The target is the STY4534 family ICE replication protein from Gammaproteobacteria, possibly a single domain of it.

Target sequence: MKNQQTQKTYFNLHTTGIGYLNDIREVTPKKGNAFIACRIAALVGDSNDPEYRFFDCNIAGTDTEKLIKRCEPAVKDEKKVLISFVMADLWFDTFTYASDNKYHKKGETGVSLKGRLIRIKSIKIDGELKYSEKAESNNPTE

Starting minibinder: MLVEASFFEQYGDEYRYYVKYKKGLSEEDIARAKKEFIEAAEEIAEEFGLEVEAYVRSYLDGRFVQYAILRR

Computed backbone of the complex, before any changes:
Amino acid sequence: MKNQQTQKTYFNLHTTGIGYLNDIREVTPKKGNAFIACRIAALVGDSNDPEYRFFDCNIAGTDTEKLIKRCEPAVKDEKKVLISFVMADLWFDTFTYASDNKYHKKGETGVSLKGRLIRIKSIKIDGELKYSEKAESNNPTE
Amino acid sequence: MLVEASFFEQYGDEYRYYVKYKKGLSEEDIARAKKEFIEAAEEIAEEFGLEVEAYVRSYLDGRFVQYAILRR
């Protein structure tokens, strides 16, 4: 289909994985439109003893945003929301811890790994499959 | 009283006004908390010569949370 042959192409630096959706944030800037962001605790290593790698993500595209919003009640209720995802770009920001805690001292530099969440392949909530791209990719409006 | 905790702290040139609410807030409570929070954040901004850059809302451990990012 020859719909939107744009003059620009983009390089794809993609990271795929499976992780828990920990946090859905509604951000309302003083300038610009409101948007949502999230935090993913990506599973790393041995499936019997995984480590977590945290990513703070903005969300690309209306379909992906709708899927994340559908998870909001489950996150609010402290349910385990497991997603299979594709994240683009991958970068980081630094910050300074504002106060002491169990793991870090006030003034210590922290790192926030960042990505642009561009695609959700599947969603499980408390172990139950709620969305699969292969089964529902053409049905989000239904 | 809907508030569990609140903080106003500086991180370099960024300030954060942060409020964590009690569990069990109704949708009406949350709507009211959002409106009152914006008013409080603007008052803090004026008092300290700051500008509100953004509002952030989420849930932490089942509790509604919001914060404002402020800068000079």
């Amino acid at each position: 289909m020859k719909n939107q042959q744009t003059q620009k192409t983009y390089f794809n630096l993609h990271t795929t994985g499976i992780g828990y959706l920990n946090d859905i944030r509604e951000v309302t800037p003083k300038k610009g439109n409101a948007f949502i962001a999230c935090r993913i605790a990506a599973l790393v290593g041995d499936s019997n003893d995984p480590e977590y790698r945290f990513f703070d993500c903005n969300i690309a595209g209306t379909d992906t945003e709708k899927l994340i919003k559908r998870c909001e009640p489950a996150v609010k209720d402290e349910k385990k929301v497991l997603i299979s995802f594709v994240m683009a770009d991958l970068w980081f920001d630094t910050f300074t811890y504002a106060s002491d805690n169990k793991y870090h001292k006030k003034g210590e530099t922290g790192v926030s790994l960042k990505g642009r969440l561009i695609r959700i392949k599947s969603i499980k909530i408390d172990g139950e499959l709620k969305y699969s791209e292969k089964a529902e990719s053409n049905n989000p409006t239904e | 009283m809907l508030v569990e905790a609140s903080f106003f702290e500086q991180y370099g040139d960024e300030y954060r006004y942060y409020v964590k609410y009690k569990k069990g807030l109704s949708e009406e409570d949350i709507a009211r908390a959002k409106k009152e929070f914006i008013e409080a954040a603007e008052e803090i901004a004026e008092e300290f010569g700051l500008e509100v850059e953004a509002y952030v809302r989420s849930y932490l451990d089942g509790r509604f949370v919001q914060y404002a990012i402020l800068r000079r």

All structures and effects described here are computed, and none has been confirmed by experiment.

Step 1 makes the binder mutations L2D and D61G, both in loops. L2 has no lasting contact with the target, and D61 only grazes target E78. Predicted binding is essentially unchanged, and the starting design remains the current lead. D2 stays clear of the target and G61 still grazes E78, which suggests that both positions are peripheral.

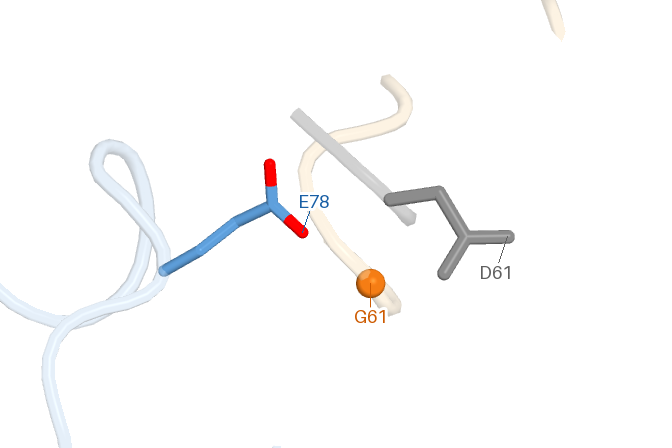
D61G beside target E78, with the old side chain in gray, the new one in orange and target residues in blue. Here and below, any dashes link polar atoms that lie close in one sampled model; the text counts only contacts that most of the models share.

Step 2 introduces A54V and Y59L in the binder's third strand. A54 lightly touches target V27 through K30, and Y59 rests against target K76. Predicted affinity falls sharply. The variant cannot be placed reliably on the target, so its contacts are unknown. Valine may crowd a close approach between the chains, or leucine may be a poor substitute for the aromatic ring.

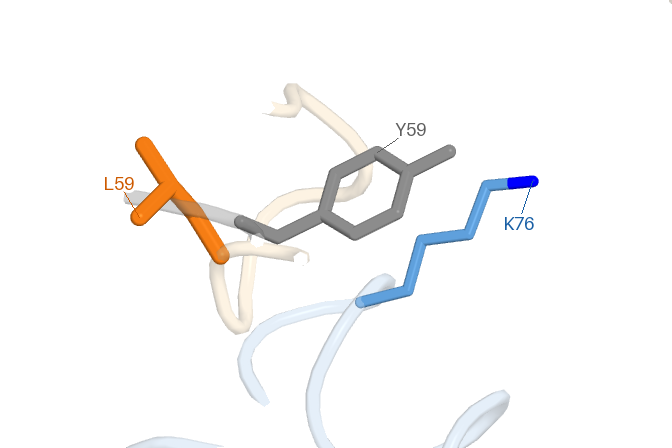
Y59L near target K76, with the variant overlaid on the earlier pose.

Step 3 pairs R57F, in strand 3, with the loop mutation G62S. R57 forms a backbone hydrogen bond with target E26, while G62 brushes target K76 and E78. The result is a large predicted loss, with no dependable binding mode. Phenylalanine could make the same backbone bond, so the cause may be the missing positive charge near E26, or a loop that needs glycine's flexibility.

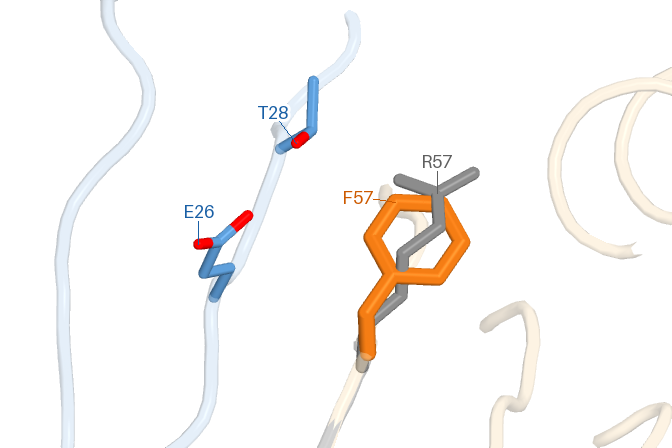
R57F with target E26 and T28.

Step 4 combines F8Y and Y11N in strand 1 with E39A in helix 1. F8 and E39 have no persistent target contacts, and Y11 lies against target A98. Predicted affinity rises, and this variant becomes the current lead. Y8 takes over the contact with A98, while N11 hydrogen-bonds to the backbone of target T94 and nestles against F95. A small amide is well suited to exposed backbone groups. A39 stays off the interface, so strand 1 is the likelier source of the gain, although no mutation is tested alone.

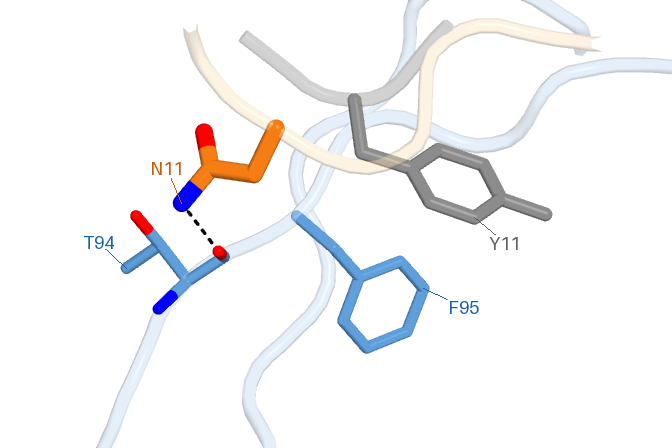
Y11N with target T94 and F95, the old binder overlaid on the new pose.

Step 5 tries D61S in a loop and Y67L in strand 4. D61 is in slight contact with target E78, as Y67 is with target R25. Predicted affinity holds about level, and the current lead stays. S61 keeps its light touch and L67 loses contact, so neither original side chain seems to contribute much.

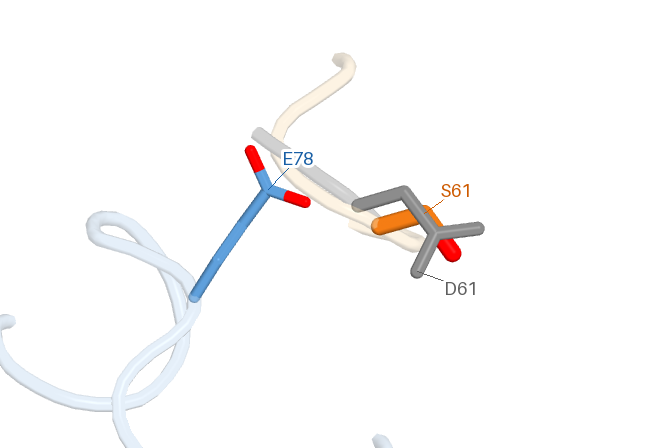
D61S beside target E78.

Step 6 changes the middle of strand 3 with Y55Q and V56K. Y55 shares a backbone hydrogen bond with target T28, and V56 sits against target R25 and V27. Predicted binding is greatly reduced, and no trustworthy pose emerges. Both original residues favor strand structure, and lysine would bring a positive charge next to R25 in place of a compact hydrophobic group. Either change could unsettle the pairing of binder and target strands.

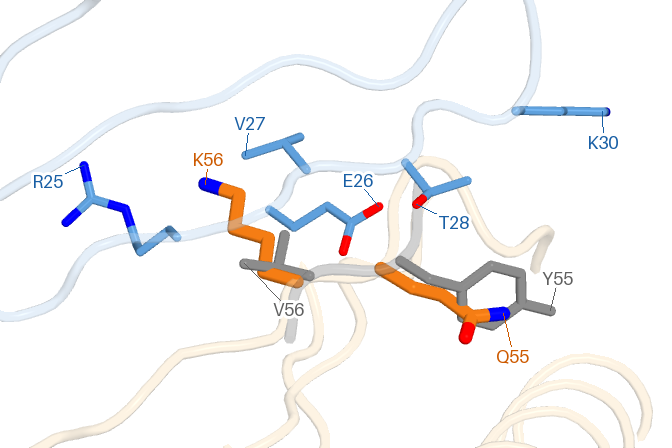
V56K and Y55Q with target R25 through T28 and K30.

Step 7 brings together E9N, E42R and Y55H. E9 skims target T96, E42 in helix 1 forms a salt bridge with target K30, and Y55 has its backbone bond to target T28. Predicted affinity decreases. The binder adopts a different pose, in which N9 and R42 have no steady contacts and H55 only brushes target D23 and R25. Reversing the charge that faces K30 plausibly contributes, though the shift makes individual effects hard to separate.

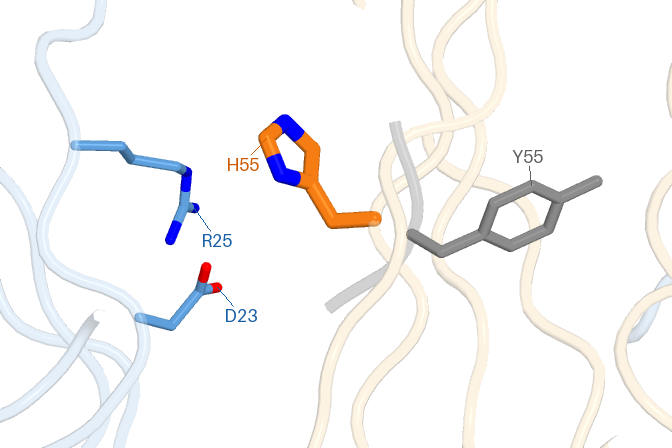
Y55H with target D23 and R25, the old binder overlaid on the new pose.

Step 8 makes A54R, Y59S and G62P. A54 lies lightly along target V27 through K30, Y59 leans on target K76, and G62 grazes K76 and E78. Predicted affinity is far lower, and the placement of the binder becomes uncertain. Arginine adds bulk and positive charge near K30, serine removes the ring beside K76, and proline restricts the loop. Any of these could account for the result.

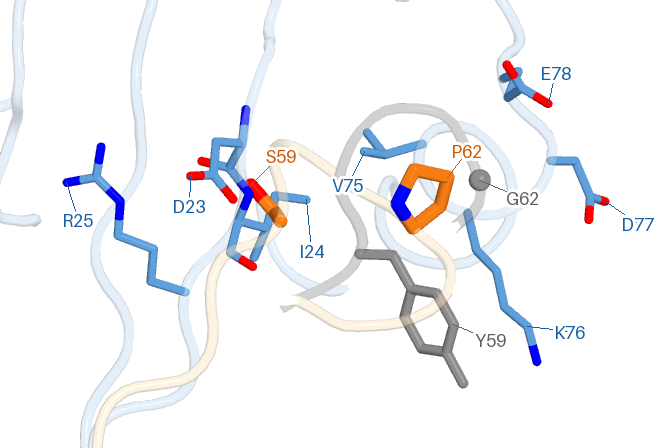
Y59S and G62P with target D23 through R25 and V75 through E78, the variant overlaid on the earlier pose.

Step 9 introduces Q10R in strand 1 and F64Y in strand 4. In the current lead, Q10 makes a backbone hydrogen bond with target T96, and F64 has no regular target contact. Predicted binding is improved, and both mutations are carried forward. R10 keeps the backbone bond and also lies against target F95, which N11 no longer does. Arginine's long chain and flat, charged tip suit an aromatic neighbor. With Y64 still off the interface, R10 is the more plausible contributor, but the step does not isolate it.

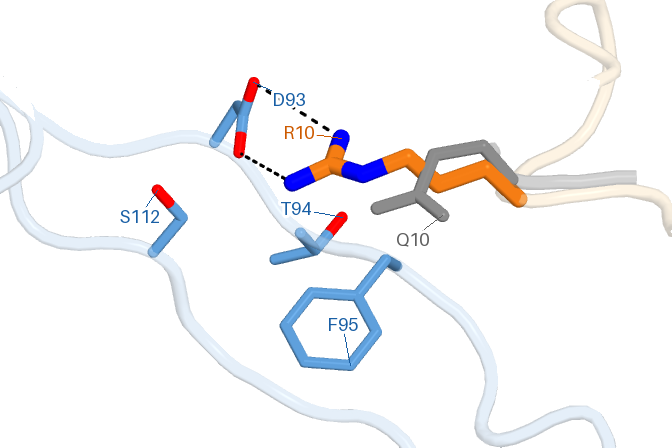
Q10R with target D93, T94, F95 and S112.

Step 10 tests R10F and S58W. R10 engages target F95 and T96, while S58, in strand 3, now hydrogen-bonds to target D23 and contacts R25. Predicted affinity falls. F10 still meets F95 but loses the backbone bond to T96. W58 keeps a hydrogen bond to D23 and presses against D23 and R25, and binder K34 gains a salt bridge with target E26. These additions apparently fail to offset the weaker attachment of strand 1 or the cost of fitting a large ring at position 58.

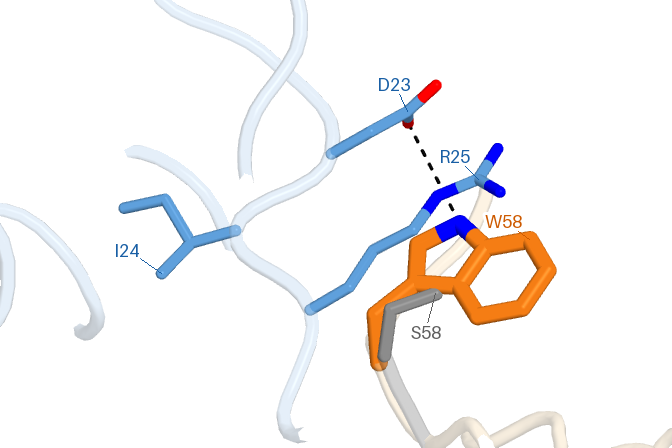
S58W with target D23, I24 and R25.

Step 11 makes E9D, K23L and Y55E. E9 is in marginal contact with target T96, the binder's loop residue K23 forms a salt bridge with target E78, and Y55 pairs with the backbone of target T28. A large predicted loss follows, and the complex has no well-defined arrangement. Leucine cannot form the salt bridge, and the two new acidic residues favor strands less than those they replace, so several causes are possible.

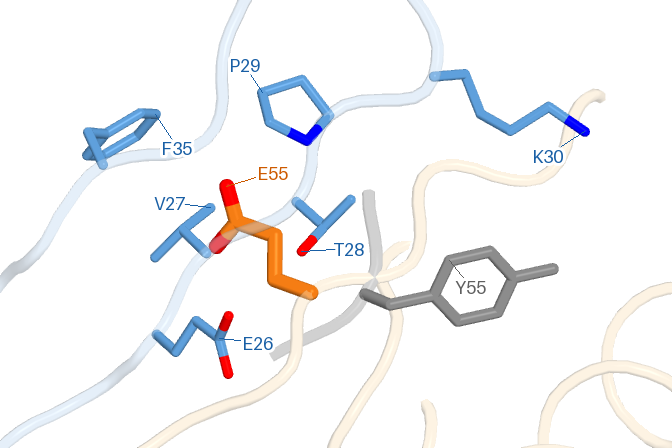
Y55E with target E26 through K30 and F35, the variant overlaid on the earlier pose.

Step 12 combines R10F with S58F, again replacing the arginine at target F95 and T96 and the serine at target D23 and R25. Predicted affinity decreases steeply. F10 merely grazes target T96 and A98, and F58 touches D23 and R25 without a hydrogen bond. Binder Y8 also loses target A98, and binder V52 loses target K30. Only position 58 differs from step 10, so the deeper loss suggests that a hydrogen bond donor matters there: serine and tryptophan have one in their side chains, and phenylalanine does not.

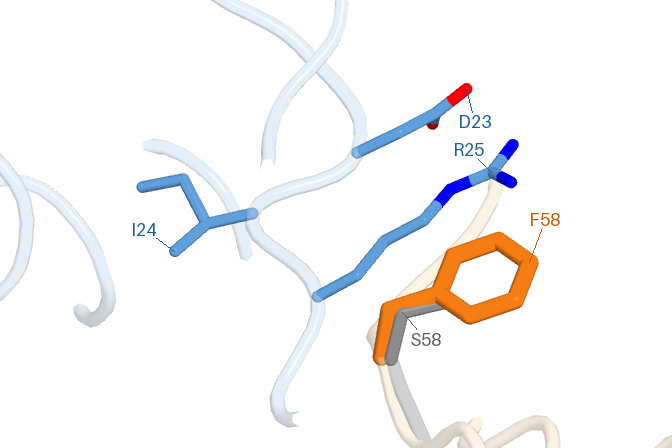
S58F with target D23, I24 and R25.

Step 13 applies E9D, V52W and A54Q. E9 brushes target T96, V52 in strand 3 sits against target K30, and A54 skims target V27 through K30. Predicted binding is much reduced. The binder moves to another pose, where none of the three new residues holds a target contact. The larger side chains at 52 and 54 may not fit where the two strands run close together.

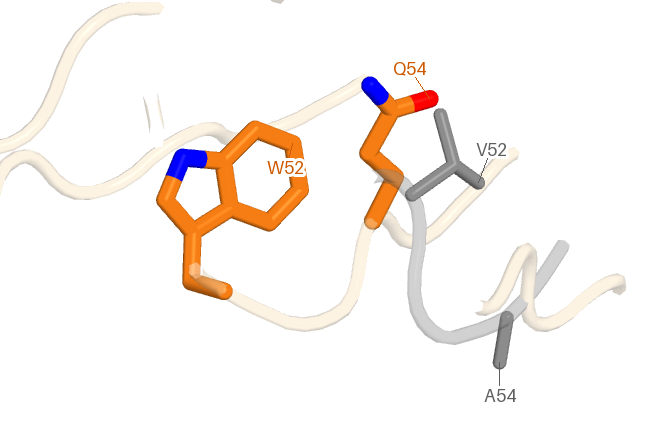
A54Q and V52W, with the old binder overlaid on the new pose and no target residue near enough to draw.

Step 14 makes E42R, S58G and Y59V. E42 pairs with target K30, S58 contacts target D23 and R25, and Y59 rests on target K76. Predicted affinity is much lower. R42 loses the salt bridge, G58 only grazes target I24, and V59 still reaches K76. Target K30 pairs with binder E51 instead and parts from binder V52. The substitute salt bridge seems insufficient, perhaps because glycine both gives up the bond to D23 and loosens the strand.

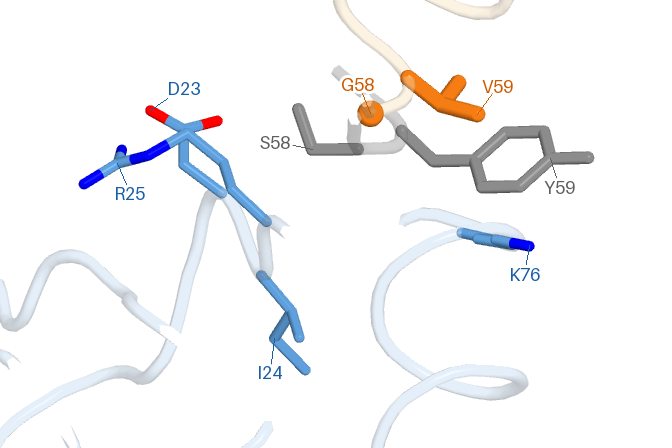
Y59V and S58G with target D23 through R25 and K76.

Step 15 restores two starting residues with Y8F and N11Y. Y8 contacts target A98, and N11 bonds to the backbone of target T94. Predicted affinity drops a long way. Neither F8 nor Y11 keeps a target contact, and binder R10 also loses both F95 and T96. Y8 and N11 therefore matter as a pair, apparently by holding strand 1 where R10 can engage, though their separate shares remain unknown.

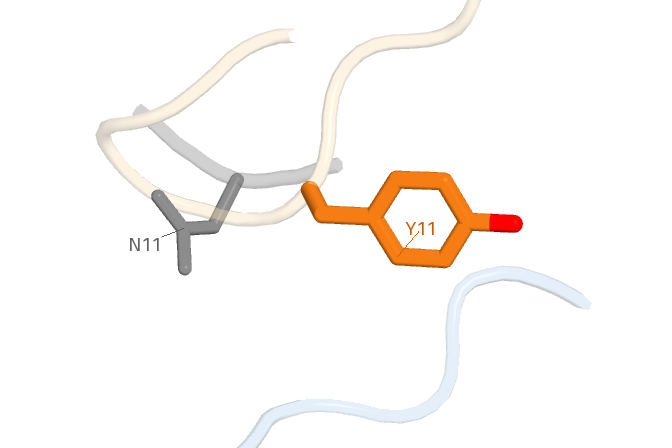
N11Y, with the old binder overlaid on the new pose and no target residue within drawing range.

Step 16 tries E9T, A54D and V56I. E9 lightly touches target T96, A54 lies along target V27 through K30, and V56 fits against target R25 and V27. The predicted loss is large, and the binder finds no reliable position. Every replacement of A54 has been bigger and has accompanied a steep decline. That suggests limited room, although other mutations were present each time.

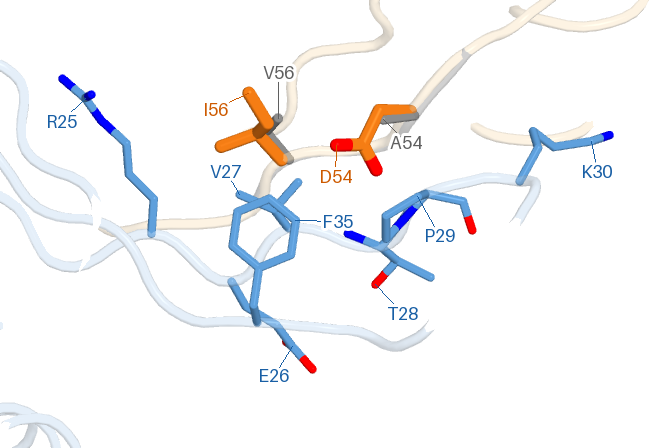
V56I and A54D with target R25 through K30 and F35, the variant overlaid on the earlier pose.

Step 17 combines R10N, V52A and E53D. R10 engages target F95 and T96, V52 lies against target K30, and E53 makes a backbone hydrogen bond with K30. Predicted affinity falls heavily. N10 only skims T96, A52 scarcely reaches K30, and binder E42 loses its salt bridge, although D53 keeps the backbone bond. The shorter side chains probably weaken two separate parts of the interface at once.

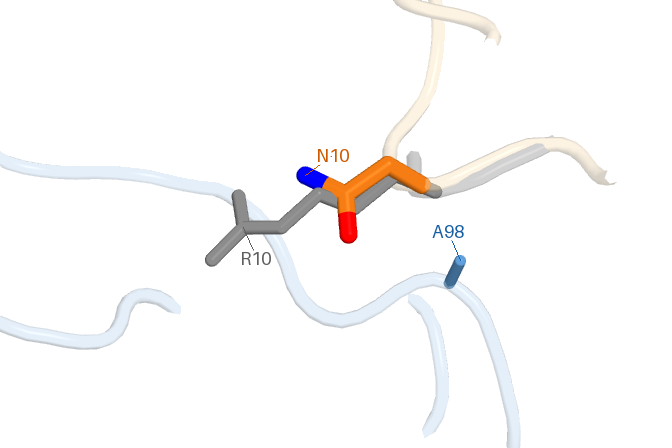
R10N with target A98, the old binder overlaid on the new pose.

The best design overall comes from step 9 and carries F8Y, Q10R, Y11N, E39A and F64Y. Its predicted affinity is far higher than that of the starting design, and its interface is modelled with confidence.

Final sequence: MLVEASFYERNGDEYRYYVKYKKGLSEEDIARAKKEFIAAAEEIAEEFGLEVEAYVRSYLDGRYVQYAILRR

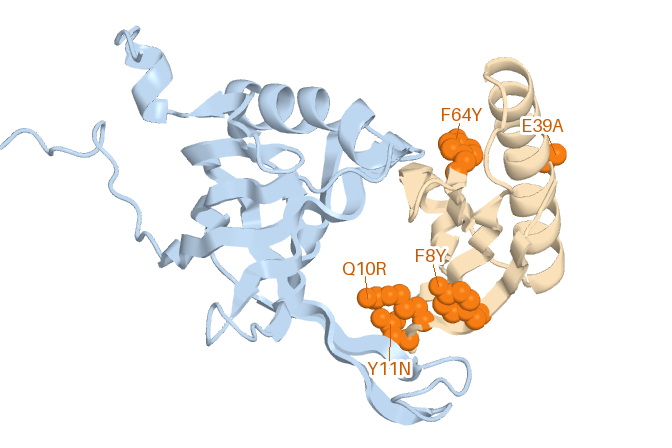
The whole final complex, with the target in pale blue, the binder in pale orange and side chains that differ from the start as orange spheres.

The predictions favor a binder that meets this target's exposed backbone in two places. Strand 3 pairs with target E26, T28 and K30 through the backbones of binder R57, Y55 and E53. Along it, the preferred side chains are valines at 52 and 56 for compact hydrophobic contact, a small alanine at 54, a small hydrogen bond donor at 58 for target D23, and tyrosine at 59 against target K76. Strand 1 engages target T94 through A98, with tyrosine at 8 against A98, a long arginine at 10 across F95 with its backbone bonded to T96, and a short, polar asparagine at 11 for the backbone of T94. Complementary charges complete the interface, with binder E42 facing target K30 and binder K23 facing target E78.

The predictions disfavor added bulk at 52, 54 or 58, replacement of R10, Y55 or G62, loss of the Y8 and N11 pair, and removal of either salt bridge, while positions 2, 61 and 67 appear tolerant. Because the mutations were always made in groups, these preferences are firmer for whole patches than for single residues.